The target is a CARD domain-containing protein from Aquificota.

Target sequence: MLRDENLKALAREKFHHFKTLEKKHQELDDIIDKMEKKRVLTPQEEVELEKLKKERLRLRDEMLLLMKKAKEESEK

Starting nanobody sequence: EVQLVESGGGLVQPGRSLTLSCAASGFTFSLYVMGWYRQAPGKQRELVAAIGLVSTNYADSVKGRFTISRDNAKNSIYLQMNSLRPEDTALYYCAARDYGADELYWGQGTQVTVSS

All structures and binding effects described here are computed, not measured.

## Mutant 1: L31V+S55G

Binder L31 in CDR1 rests against target E27 and I31, while binder S55 in CDR2 hydrogen-bonds to target E48. For the L31V+S55G variant, predicted affinity holds about steady, and the starting design remains the parent sequence.

V31 reaches only target E27, and G55 makes no lasting contact. Binder Y99 gains packing against target L52, perhaps compensating, although binder D98 loses its packing against target K34.

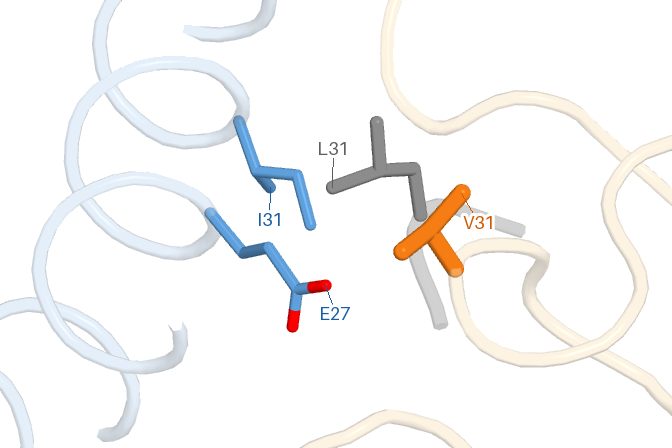
L31V beside target E27 and I31, with the old side chain gray, the new one orange and target residues blue. Throughout, dashed lines are the polar contacts of just the one model drawn; the text goes by what most predictions agree on, which may be fewer bonds.

## Mutant 2: V54F

Binder V54 in CDR2 lies against the target's helical K51, L52 and E55. The predicted effect of V54F on affinity is beneficial, and it enters the parent sequence.

F54 keeps those neighbors and adds backbone hydrogen bonds to target E48 and K51. Binder L53 and S55 gain backbone bonds to E48 too, and binder N57 meets target Q44. The ring probably seats the whole loop better.

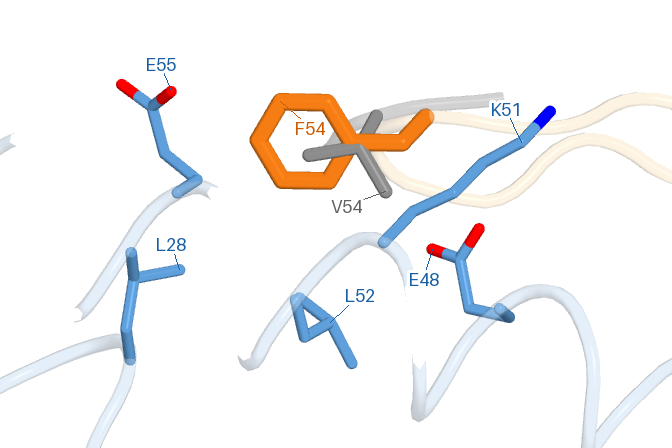
V54F with target L28, E48, K51, L52 and E55.

## Mutant 3: G52D+F54Y

In CDR2, G52 grazes target E48, and F54 covers target K51, L52 and E55. With G52D+F54Y, predicted binding is greatly diminished, and neither mutation is kept.

No reliable bound structure emerges. Aspartate may crowd and repel target E48, but its effect cannot be separated from that of the tyrosine hydroxyl.

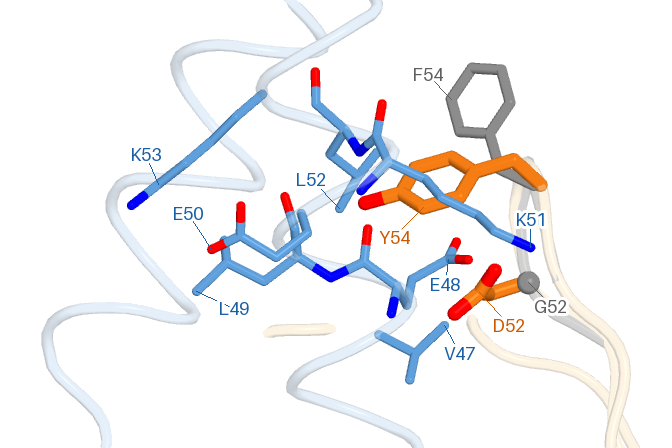
G52D+F54Y overlaid on the parent pose, near target E48, K51 and L52.

## Mutant 4: R97S

Binder R97 in CDR3 forms a salt bridge with target E45 while sitting near the like-charged target K38. For the R97S variant, computed affinity declines, so arginine stays.

Serine has no persistent partner, which suggests that the bridge is worth more than the nearby repulsion costs.

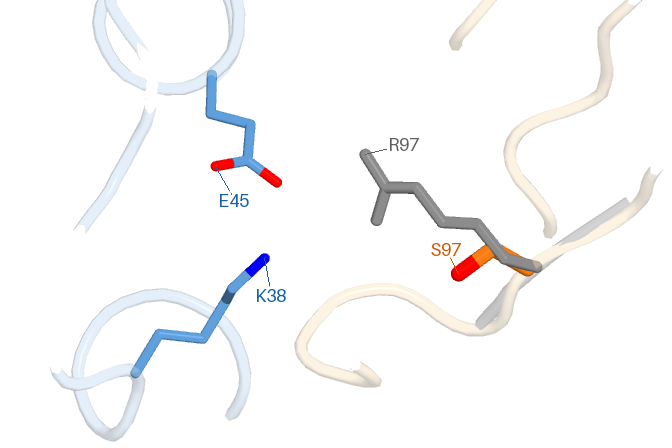
R97S with target K38 and E45.

## Mutant 5: F54V+D98R

Binder F54 contacts target E48, K51, L52 and E55, and D98 in CDR3 forms a salt bridge with target K34. The modelled effect of F54V+D98R on affinity is detrimental, and the parent sequence stands.

V54 retains only target K51 and L52, and CDR2 loses its backbone bonds, though binder S30 gains a hydrogen bond to target E27. R98 puts positive charge beside target K34. Undoing V54F is already unfavorable, so any added cost of the charge reversal is uncertain.

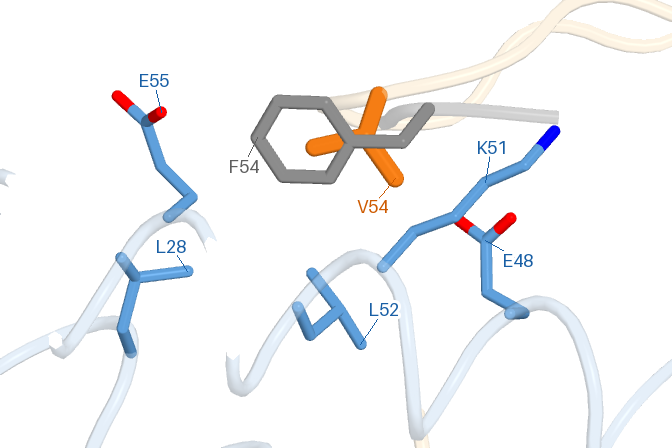
F54V with target L28, E48, K51, L52 and E55.

## Mutant 6: S55T+Y99F

Binder S55 and Y99 both hydrogen-bond to target E48, and Y99, in CDR3, also lies against target I31 and M35. With S55T+Y99F, predicted binding is enhanced, and both mutations carry forward.

T55 keeps serine's bonds and adds packing against target V47 and E48. F99 keeps the ring contacts without the hydroxyl bond, while binder F54 loses its backbone bond to target K51. A better nonpolar fit is plausible, but neither mutation can be credited alone.

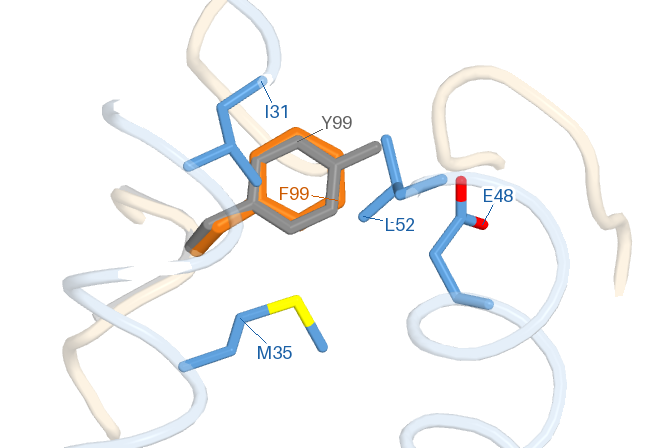
Y99F with target I31, M35, E48 and L52.

## Mutant 7: L31Y

Binder L31 touches E27 and I31 on a target helix. For the L31Y variant, predicted affinity improves, and tyrosine joins the parent sequence.

Y31 lies against target E27 and D30 and hydrogen-bonds to D30. A ring with a donor at its tip likely suits this acidic patch better than leucine does.

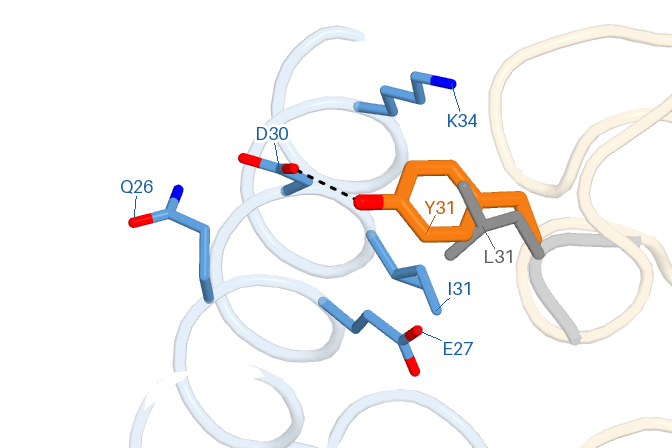
L31Y with target E27, D30, I31 and K34.

## Mutant 8: Y31L+D98Q

Binder Y31 bonds to target D30, and binder D98 pairs with target K34. The expected effect of Y31L+D98Q on affinity is strongly detrimental, and both mutations are dropped.

This mutant cannot be placed reliably on the target. Leucine undoes the preceding gain and glutamine cannot form a salt bridge, so two neighboring anchors probably weaken together.

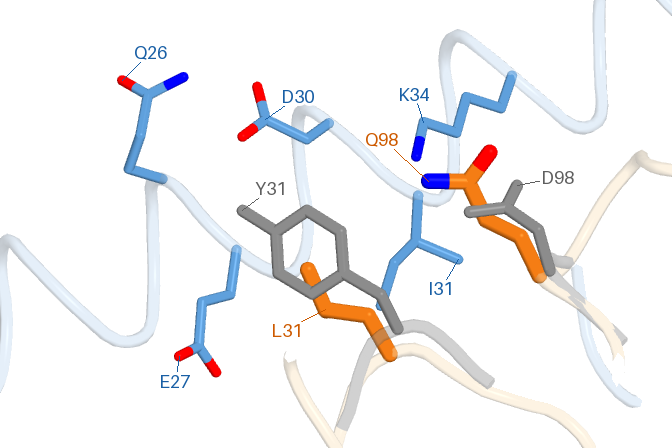
Y31L+D98Q with target E27, D30, I31 and K34.

## Mutant 9: F54N

The ring of binder F54 spans target K51, L52 and E55. With F54N, modelled binding is sharply diminished, so phenylalanine stays.

N54 keeps the backbone bond to target E48 but leans only on target K51. A small polar amide seems a poor cover for leucine and the hydrocarbon stems of its charged neighbors.

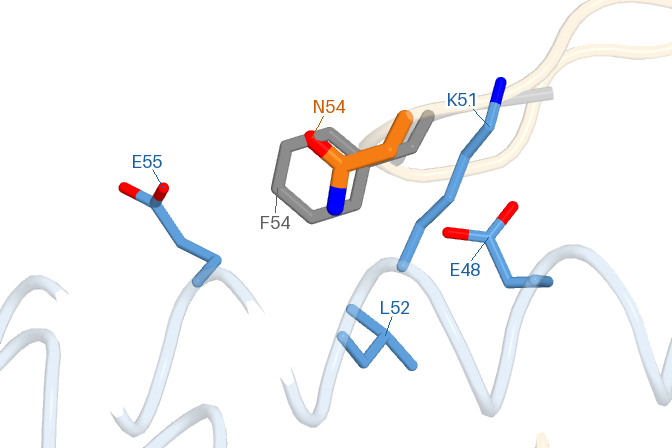
F54N with target E48, K51, L52 and E55.

## Mutant 10: F54V

Valine now replaces the same ring over target K51, L52 and E55. For the F54V variant, predicted affinity declines, and the parent sequence is unchanged.

V54 touches target E48, K51 and L52 but misses E55, while binder T55 gains a hydrogen bond to target Q44. The loss is milder than with asparagine, suggesting that both nonpolar character and reach matter.

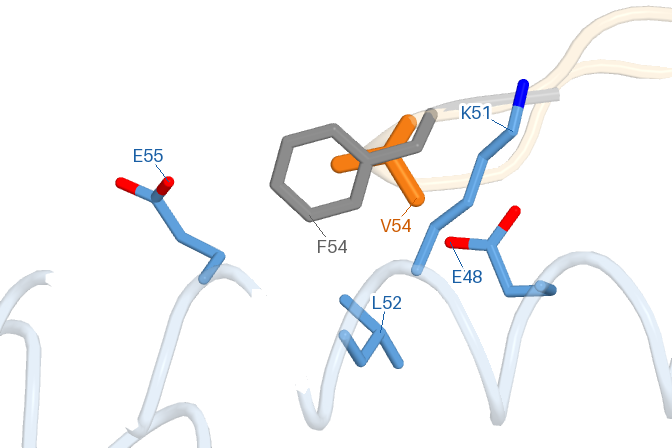
F54V with target E48, K51, L52 and E55.

## Mutant 11: L53N

Binder L53 in CDR2 rests against target L52 and makes a backbone hydrogen bond to target E48. The computed effect of L53N on affinity is detrimental, and leucine is retained.

The backbone bond survives but the packing disappears, probably because asparagine is a poor partner for a nonpolar side chain.

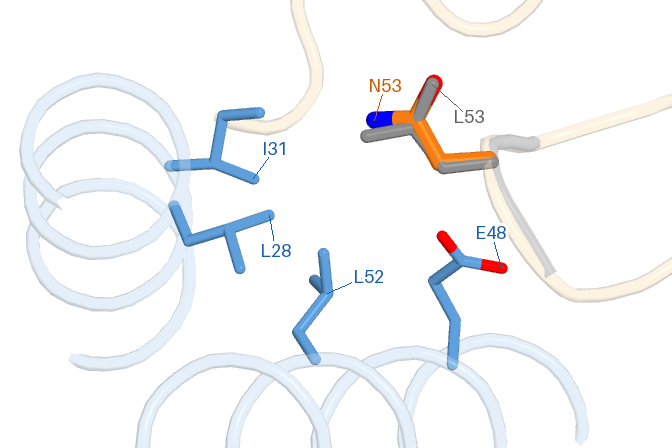
L53N with target L28, I31, E48 and L52.

## Mutant 12: S30R

Binder S30 in CDR1 only brushes target E27 and I31. With S30R, predicted binding is roughly preserved, and the parent sequence keeps serine.

R30 forms a salt bridge with target E27. The costs of shedding water and ordering a long side chain may cancel that attraction.

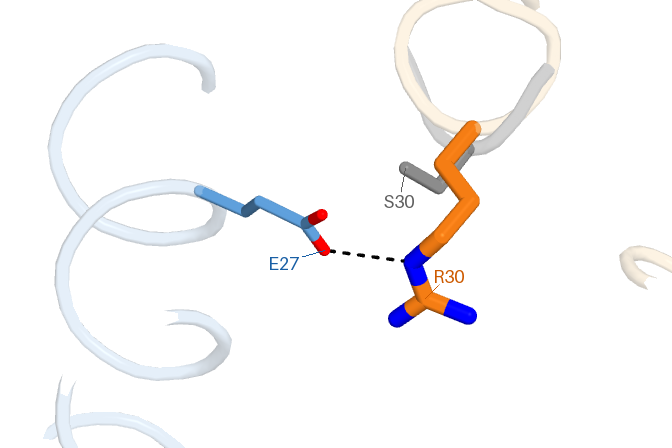
S30R with target E27.

## Mutant 13: G100Q

Binder G100 in CDR3 makes glancing contact with target K34 and K38. For the G100Q variant, modelled affinity declines steeply, so glycine stays.

Q100 merely skims target K34, and the binder shifts. Its Y31 loses target D30 and its L53 loses target L52, while new contacts form with target K38, Q44 and E48. The loop may need glycine's small size or backbone freedom.

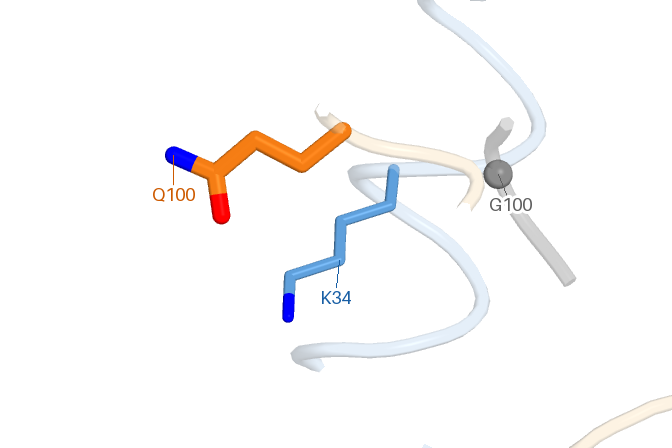
G100Q near target K34, with the parent binder overlaid on the new pose.

## Mutant 14: Y31G+G100R

Binder Y31 engages target E27 and D30, and binder G100 sits near target K34 and K38. The predicted effect of Y31G+G100R on affinity is severely detrimental, and neither mutation is adopted.

The bound arrangement is too uncertain to interpret. Removing the ring and placing a bulky positive residue near target lysines could each contribute.

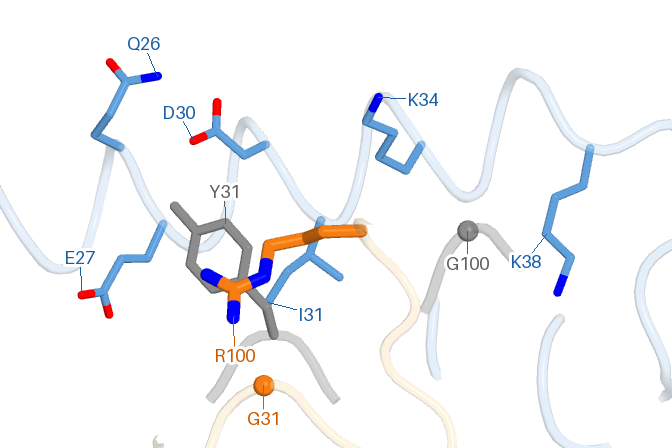
Y31G+G100R with target E27, D30, K34 and K38.

## Mutant 15: L53I

Binder L53, which contacts target E48 and L52, is exchanged for its isomer. With L53I, computed binding is greatly diminished, and leucine remains.

I53 keeps both local contacts, so they do not explain the drop. Binder Y31, however, loses its hold on target D30. Branching nearer the backbone may disturb how CDR1 sits alongside CDR2.

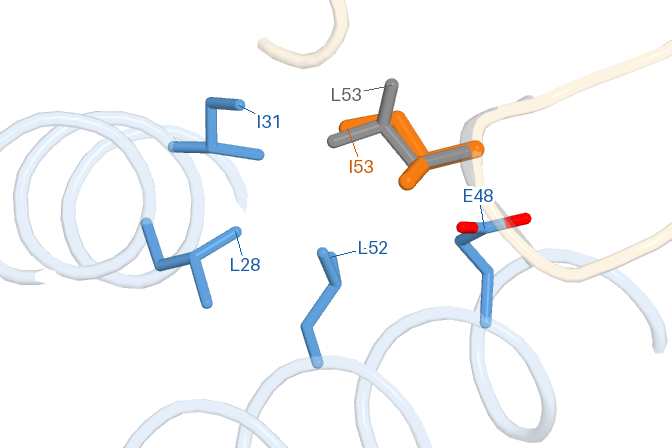
L53I with target L28, I31, E48 and L52.

## Mutant 16: Y31N+T55W

Binder Y31 contacts target E27 and D30, while binder T55 fits against target V47 and bonds to target E48. For the Y31N+T55W variant, expected affinity declines sharply, and the parent sequence stands.

No dependable complex is predicted. Asparagine may fall short of target D30 and tryptophan may be too bulky for its site, but their shares are unknown.

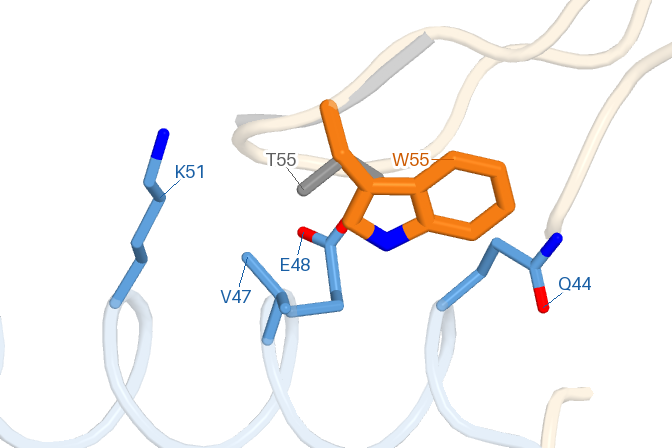
T55W overlaid on the parent pose, with target Q44, V47, E48 and K51.

## Mutant 17: S30Y

Binder S30 has only faint contact with target E27 and I31. Essentially no effect on affinity is expected from S30Y, and it is not carried forward.

Y30 lies against target E27, L28 and I31. As with arginine here, added contact brings no clear predicted gain.

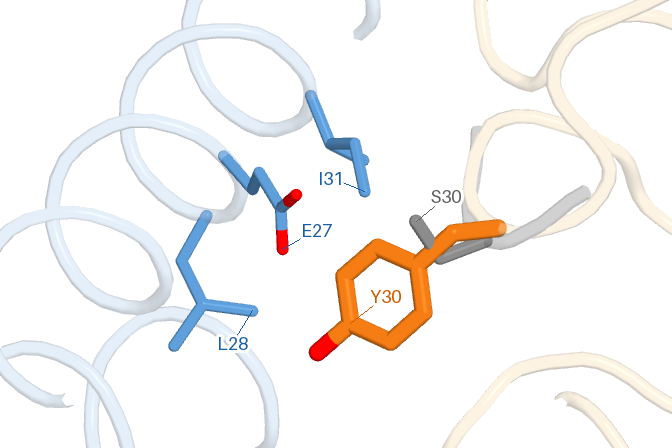
S30Y with target E27, L28 and I31.

## What the target wants

The best design overall is mutant 7, carrying L31Y+V54F+S55T+Y99F. Its predicted binding is far better than the starting design's, and its interface is modelled with confidence.

Final sequence: EVQLVESGGGLVQPGRSLTLSCAASGFTFSYYVMGWYRQAPGKQRELVAAIGLFTTNYADSVKGRFTISRDNAKNSIYLQMNSLRPEDTALYYCAARDFGADELYWGQGTQVTVSS

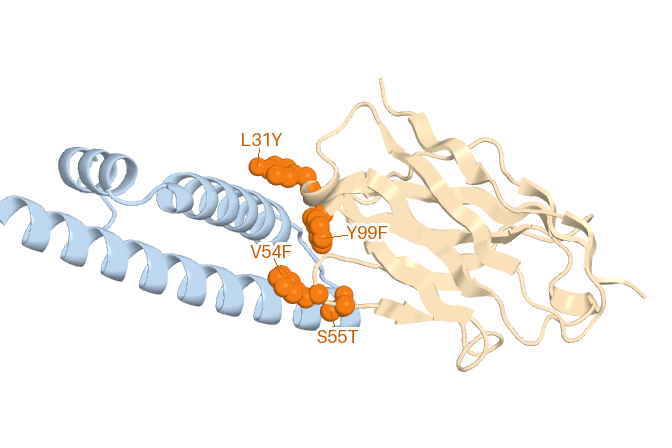
The final complex, with the target pale blue, the binder pale orange and side chains that differ from the start as orange spheres.

The predictions favor aromatic rings against the target's helices. Binder Y31 covers target E27 and bonds to target D30, binder F54 spans target K51, L52 and E55, and binder F99 meets target I31 and M35. Target E48 anchors CDR2 through backbone hydrogen bonds with binder L53, F54 and T55. Leucine is preferred at position 53, and T55 supplies a compact hydroxyl-bearing side chain, though T55 and F99 are supported only as a pair.

In CDR3, the predictions favor keeping the salt bridges from binder R97, D98 and D102 to target E45, K34 and K38, respectively. Of these, only R97 is tested alone. Binder position 30 accepts arginine or tyrosine without evident benefit.

On the binder, the predictions argue against valine or asparagine at 54, isoleucine or asparagine at 53, serine at 97 and large side chains in place of G100. G52D, F54Y, T55W and replacements of D98 also warrant caution, although each appears only alongside another mutation.